User: The target is a GAF domain-containing protein with this sequence: MTAPRTVTVPTLDHGPVVMTEPAWCAGHADEPTELRCDTGHTGTPHPLMYEGLELAYSVPVQDPFAPSGRRSVGVLVELGPLANRLTPAELDVLAGLLVDYAGTLRRLARQLSALHAGEAR

The starting minibinder is: MKFLAMLTRSALKRDIHKVAEDFLRRLEEARASGSGELAGRSREELLEIHMREAREFFEEELREGRIRRDQYDEALDKNRRLFNALV

This is the structural model for those sequences.
Amino acid sequence: MTAPRTVTVPTLDHGPVVMTEPAWCAGHADEPTELRCDTGHTGTPHPLMYEGLELAYSVPVQDPFAPSGRRSVGVLVELGPLANRLTPAELDVLAGLLVDYAGTLRRLARQLSALHAGEAR
Amino acid sequence: MKFLAMLTRSALKRDIHKVAEDFLRRLEEARASGSGELAGRSREELLEIHMREAREFFEEELREGRIRRDQYDEALDKNRRLFNALV
């Protein structure tokens, strides 16, 4: 057993803070410096891309210093609209992408359940 | 129709910070020069000006379909918190 990995991240209002770095975290280099309560972890994003449009976006997130609700790991899911006329071939492509994305969401649900079980000890 | 141009989470976060950073830069300039709209204002007056500008910016984003109502509310709350921490 090794000690949990940690990371030190700057904040706008509390200077550098130390956090446990979960294995699923994709790193911190590309984010603006935040208030402490909004500082946290973001995993690998899972976008649904169709014809250059982002129709869905799912990502593991956790904000350890948030007041409530966000301190546990969760998966943020955003769905966007599509309002285009589609040919039969385009419709078949979209259908396949949606089926594949449903599979992605189910895998994320299992991963999230496992992470929550670890938090409960 | 144009809802397909929704902001990514990163773009929304950048816009929130940009609104606050632009305000802070203007405030610094006003304090250094002793002139301009923000010079001589109380902290409460400065907050109201900042929040008015944030509302104007994010109301446009909401009207154009680039953000949802819940994102609008989040952005305003975040800009208030940024002001409170940095001003």

All structures and binding outcomes here come from computed models of the complex, not from measurements.

The first candidate changes binder lysine 2 to leucine, aspartate 70 to serine and leucine 82 to valine. Is it tighter or looser than the start?

Model: Tighter, by prediction, so it becomes the template for further substitutions. In helix 3, Leu82 rests against target Leu35, while the shorter Val82 meets both Leu12 and Leu35. The binder shifts, bringing its Arg68 and Gln71 to target Glu78, though salt bridges elsewhere break. Binder Leu2 and Ser70 make little or no contact, but no single substitution can take the credit.

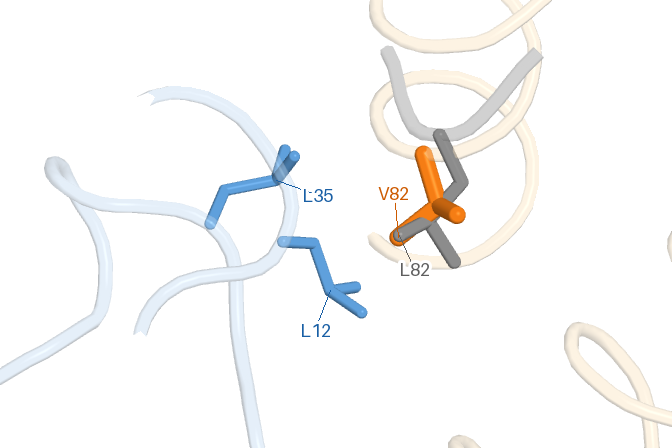
Leucine 82 to valine beside target Leu12 and Leu35, with the old side chain gray, the new one orange and target residues blue. Dashes in these pictures mark polar contacts in a single prediction; only those that persist from model to model count as bonds in the text.

User: Does changing leucine 4 to phenylalanine and arginine 9 to methionine strengthen binding?

Model: No, predicted binding weakens. Arg9, in binder helix 1, lies against target Tyr57 and Leu76 and pairs with Glu78. Uncharged methionine keeps only Leu76. In the binder's opening loop, Phe4 gives up leucine's contact with target Leu53 and merely grazes Pro81, so either substitution could be responsible.

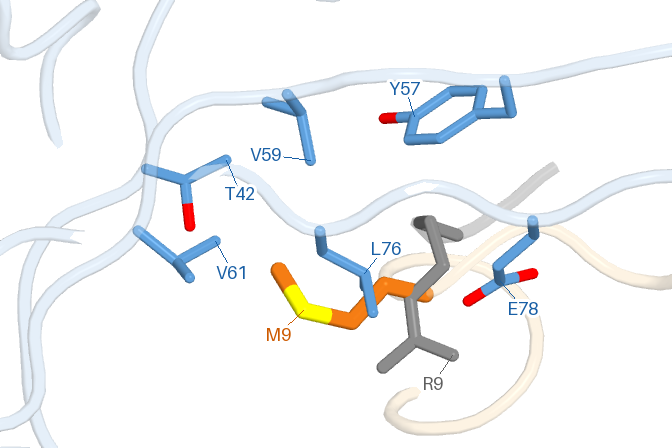
Arginine 9 to methionine, with target Tyr57, Leu76 and Glu78.

User: Is arginine 9 to serine with lysine 13 to alanine worth synthesizing for tighter binding?

Model: No, it is predicted to bind far worse. In the template, binder Arg9 pairs with target Glu78, and binder Lys13 with target Glu31. The candidate yields no reliable complex, so the explanation is an inference: small, neutral side chains cannot replace those salt bridges.

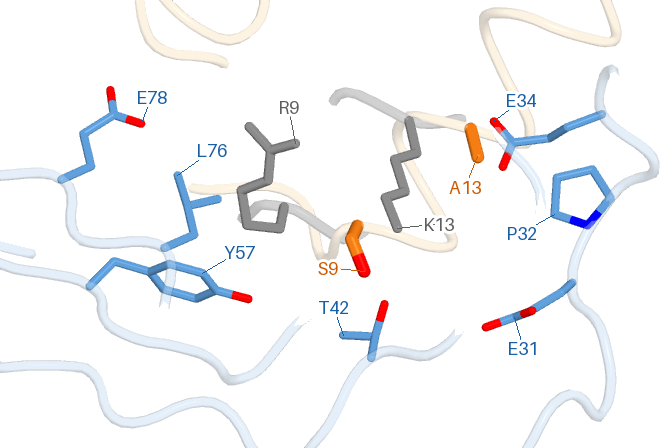
Arginine 9 to serine and lysine 13 to alanine, with target Glu31, Pro32, Tyr57 and Glu78.

User: Assess whether leucine 2 to glutamine with lysine 13 to glutamine gains or loses affinity.

Model: It is expected to lose affinity. Binder Gln13 still leans on target Pro32 but lacks lysine's salt bridge to Glu31, suggesting that the charge matters. Binder position 2 loses only a glancing touch on target Asn84.

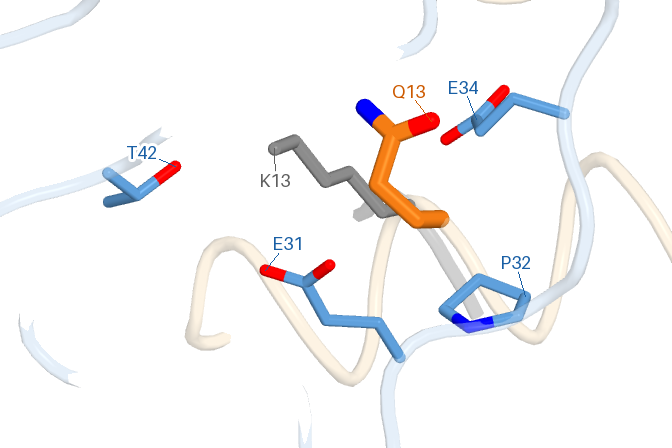
Lysine 13 to glutamine, with target Glu31 and Pro32.

User: Is a candidate with arginine 9 to valine, glutamine 71 to phenylalanine and leucine 86 to methionine tighter or looser?

Model: Far looser in the prediction, with no trustworthy placement on the target. The template's Arg9 and Gln71 both bond to target Glu78, and its Leu86 sits against target Leu12 and Asp13. Valine and phenylalanine offer a carboxylate no polar partner, which may explain the drop.

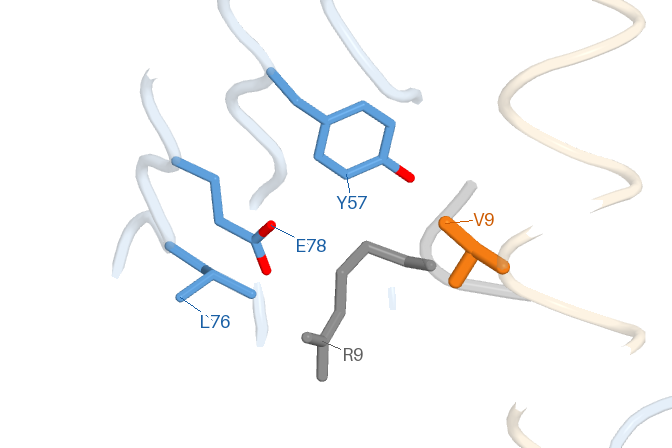
Arginine 9 to valine, with target Tyr57, Leu76 and Glu78.

User: Does phenylalanine 3 to tryptophan with leucine 86 to valine strengthen binding?

Model: No, modelled binding gets weaker. Binder Trp3 loses phenylalanine's faint contact with target Glu51 and Leu53. In helix 3, the shorter Val86 retains target Leu12 but no longer reaches Asp13. Binder Arg68 also stops packing against target Glu78.

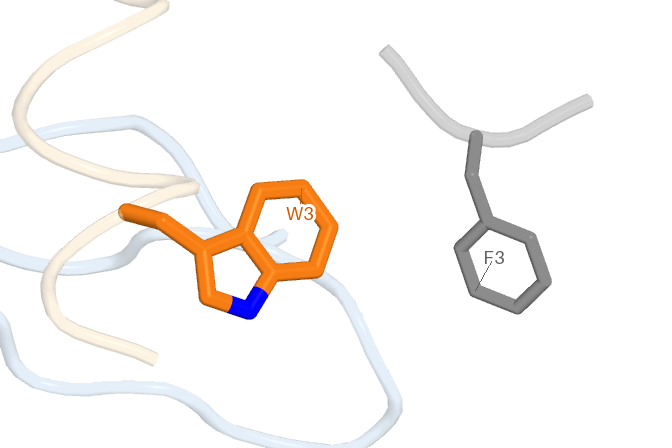
Phenylalanine 3 to tryptophan, with the old binder laid onto the new pose.

User: Would lysine 13 to leucine, arginine 68 to glycine and lysine 78 to methionine be worth making together?

Model: No, predicted binding is far worse, and the model settles on no dependable arrangement. The template's Lys13, Arg68 and Lys78 pair with target Glu31, Glu78 and Glu34, respectively. Stripping these positive charges probably spoils the match to an acidic surface.

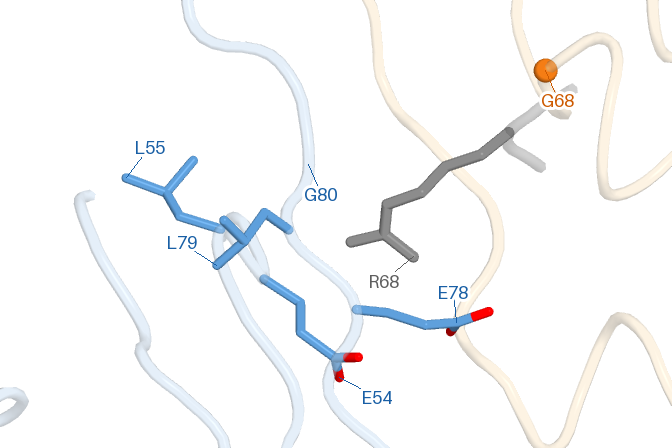
Arginine 68 to glycine, with target Glu78, Leu79 and Gly80.

User: Is arginine 9 to lysine with arginine 68 to lysine likely to gain or lose affinity?

Model: The prediction is a loss. Binder Lys9 keeps target Tyr57 but loses Leu76 and the Glu78 salt bridge. In the binder loop, Lys68 still bonds to target Glu78 and the Leu79 backbone, but lacks arginine's packing, and binder Gln71 loses its hydrogen bond. Charge alone seems insufficient: arginine's reach and flat head may matter at one or both sites.

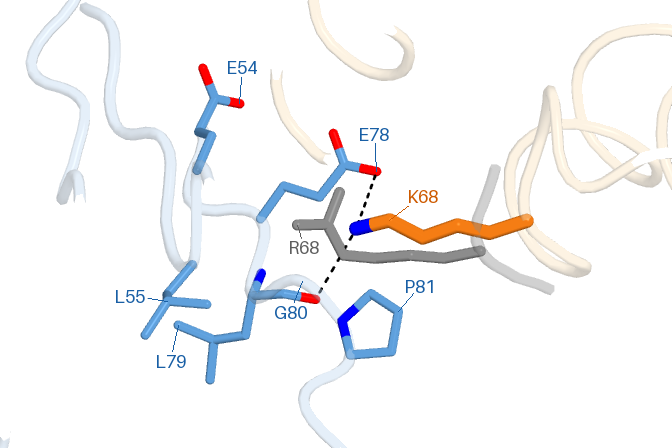
Arginine 68 to lysine, with target Glu78, Leu79 and Gly80.

User: Relative to the template, is arginine 14 to lysine with glutamate 21 to methionine tighter or looser?

Model: Much tighter, as computed, and it becomes the template. Both positions lie in binder helix 1. Where Arg14 only brushes target Asp30 and Pro32, Lys14 settles against both and forms a salt bridge with Asp30. Binder Glu21 has no stable partner, whereas Met21 reaches target Leu12, plausibly extending the hydrophobic patch around binder Val82. Their separate contributions are unknown.

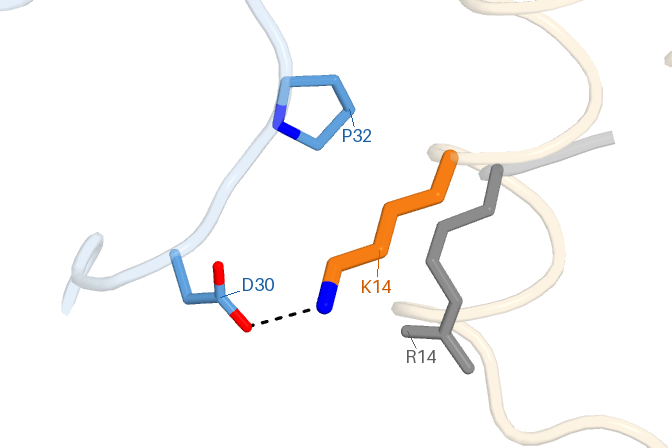
Arginine 14 to lysine, with target Asp30 and Pro32.

User: Does glutamate 28 to arginine with glutamine 71 to asparagine strengthen binding?

Model: Yes, predicted binding strengthens, and both substitutions join the template. Binder Asn71 keeps the hydrogen bond to target Glu78 with less packing, while position 28 stays out of contact. Elsewhere, binder Leu7 gains target Pro45, Pro47 and Tyr57, as binder Met6 and Lys14 lose packing. The benefit may therefore be indirect.

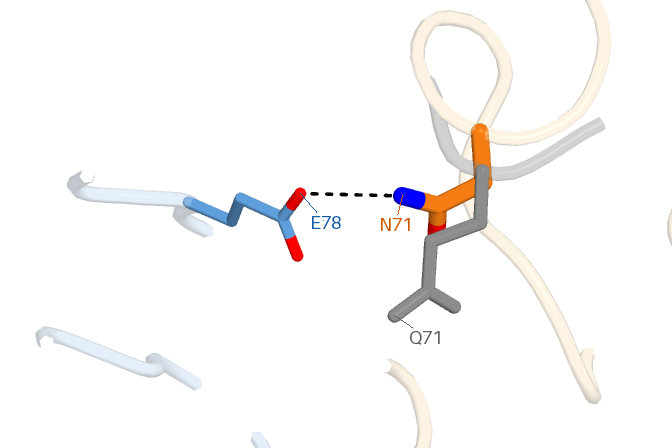
Glutamine 71 to asparagine, with target Glu78.

User: If I want tighter binding, is serine 10 to alanine with asparagine 79 to glutamine worth synthesizing?

Model: No, it is expected to bind worse. Neither binder position holds a lasting contact before or after. Binder Leu7 comes away from target Pro45, Pro47 and Tyr57, but the contacts do not explain why.

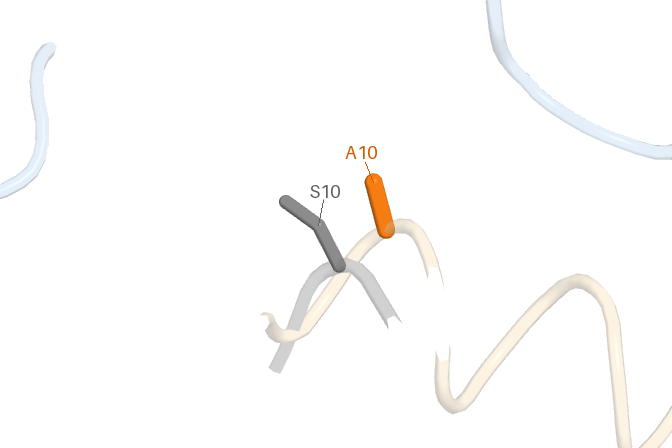
Serine 10 to alanine in the binder.

User: Assess alanine 11 to glycine with glutamate 64 to alanine for a gain or loss of affinity.

Model: Likely neither; predicted affinity holds, and the template stays. These positions, in binder helices 1 and 2, do not engage the target in either version.

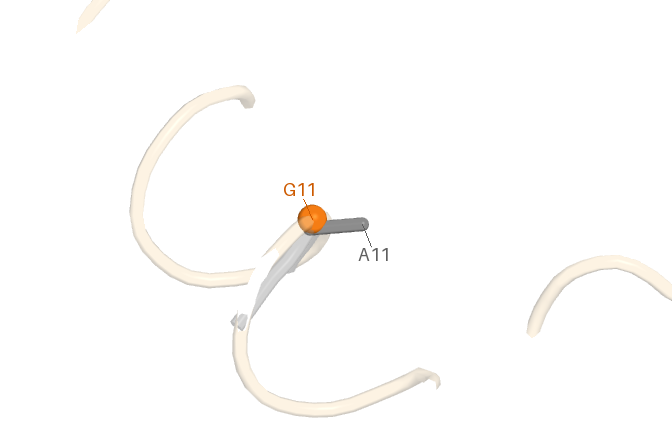
Alanine 11 to glycine in the binder.

User: Is binding tighter or looser with leucine 7 to phenylalanine, lysine 14 to glutamate and methionine 21 to glutamate?

Model: Far looser, according to the model. Binder Phe7 keeps target Tyr57 and adds Glu54 and Glu78, but leaves Pro45 and Pro47, and binder Thr8 loses its hydrogen bonds to target Glu54. Binder Glu21 gives up target Leu12, while Glu14 puts a negative charge where lysine lay near target Asp30. Any of these could contribute.

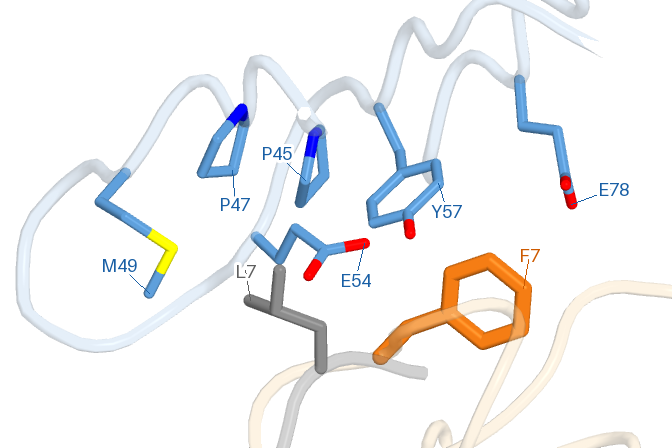
Leucine 7 to phenylalanine, with target Pro45, Pro47, Glu54 and Tyr57.

User: Does arginine 68 to proline with arginine 81 to lysine strengthen binding?

Model: No, computed binding is much weaker. Binder Arg68 bridges target Glu54 and Glu78 and hydrogen bonds to the backbone of Glu54 and Gly80; proline keeps none of this. Binder Leu7 also loses its packing. In helix 3, Lys81 preserves the salt bridge to target Asp38, making proline the likelier cause.

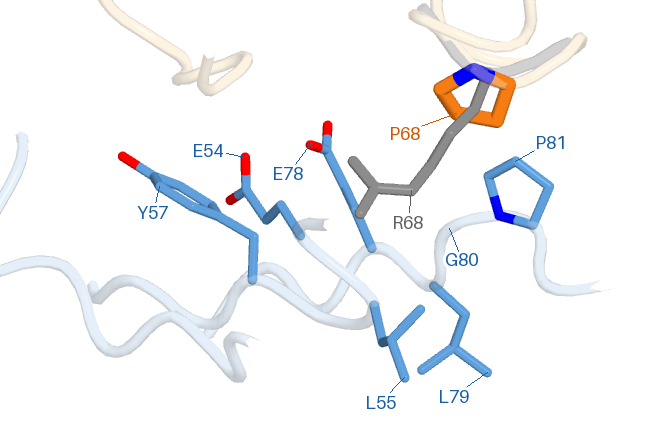
Arginine 68 to proline, with target Glu54, Glu78 and Gly80.

User: Is arginine 9 to threonine with valine 82 to isoleucine worth making?

Model: No, its predicted binding is far poorer. Binder Ile82 meets target Leu12 and Leu35 as valine does, but binder Thr9 retains only target Tyr57, losing Leu76 and Glu78. Binder Leu7 is dislodged too. Removing the arginine is the more plausible cause.

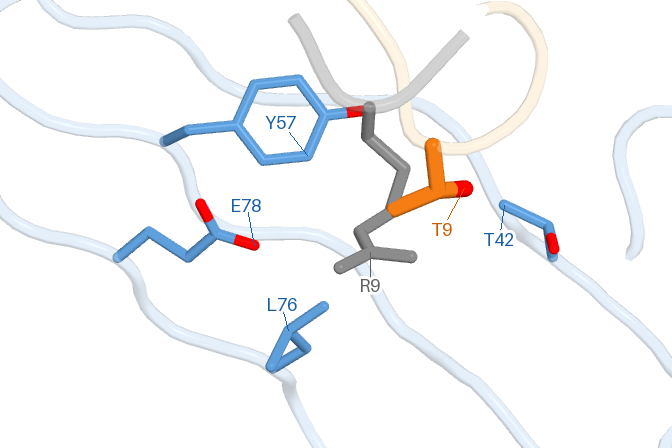
Arginine 9 to threonine, with target Tyr57, Leu76 and Glu78.

User: Assess whether arginine 9 to tyrosine with lysine 13 to phenylalanine gains or loses affinity.

Model: A large loss is predicted. Binder Tyr9 still covers target Tyr57 and Leu76, but forms no salt bridge to Glu78. Binder Phe13 loses lysine's bonds to target Glu31 and Thr42 and only skims Pro32. The binder shifts and its Leu7 loses its packing. Aromatic bulk apparently cannot replace these charges.

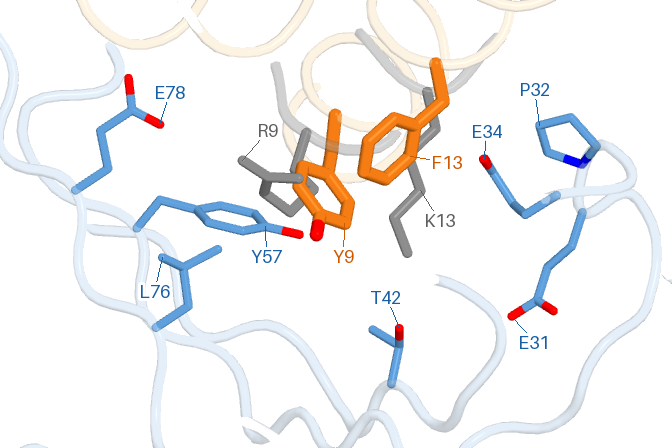
Arginine 9 to tyrosine and lysine 13 to phenylalanine, with target Glu31, Pro32, Tyr57 and Glu78.

User: Which design is best overall, and what does this target want?

Model: The tenth candidate, predicted to bind far better than the start, carries Leu2, Lys14, Met21, Arg28, Ser70, Asn71 and Val82: MLFLAMLTRSALKKDIHKVAMDFLRRLREARASGSGELAGRSREELLEIHMREAREFFEEELREGRIRRSNYDEALDKNRRVFNALV

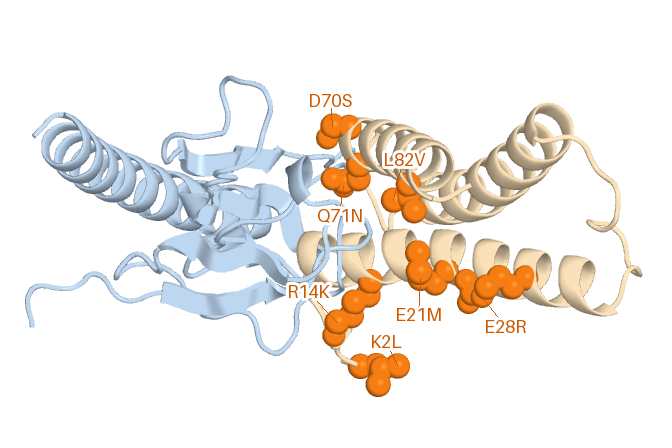
The final complex, with the target pale blue, the binder pale orange and side chains that differ from the start as orange spheres.

The predictions favor positive side chains facing the target's acids: binder Arg9 at target Glu78, Arg68 at target Glu54 and Glu78, and Lys13 at target Glu31. Binder Lys78 and Arg81 add salt bridges to target Glu34 and Asp38, while the small, polar binder residues Thr8 and Asn71 hydrogen bond to target Glu54 and Glu78.

They also favor aliphatic packing, with binder Leu7 against target Pro45, Pro47 and Tyr57, and binder Met21, Val82 and Leu86 around target Leu12. Although the substitutions come in groups, the predictions argue against neutral residues at binder positions 9, 13 and 68, lysine in place of both Arg9 and Arg68, glutamate at 21, and changes that pull Leu7 off its patch.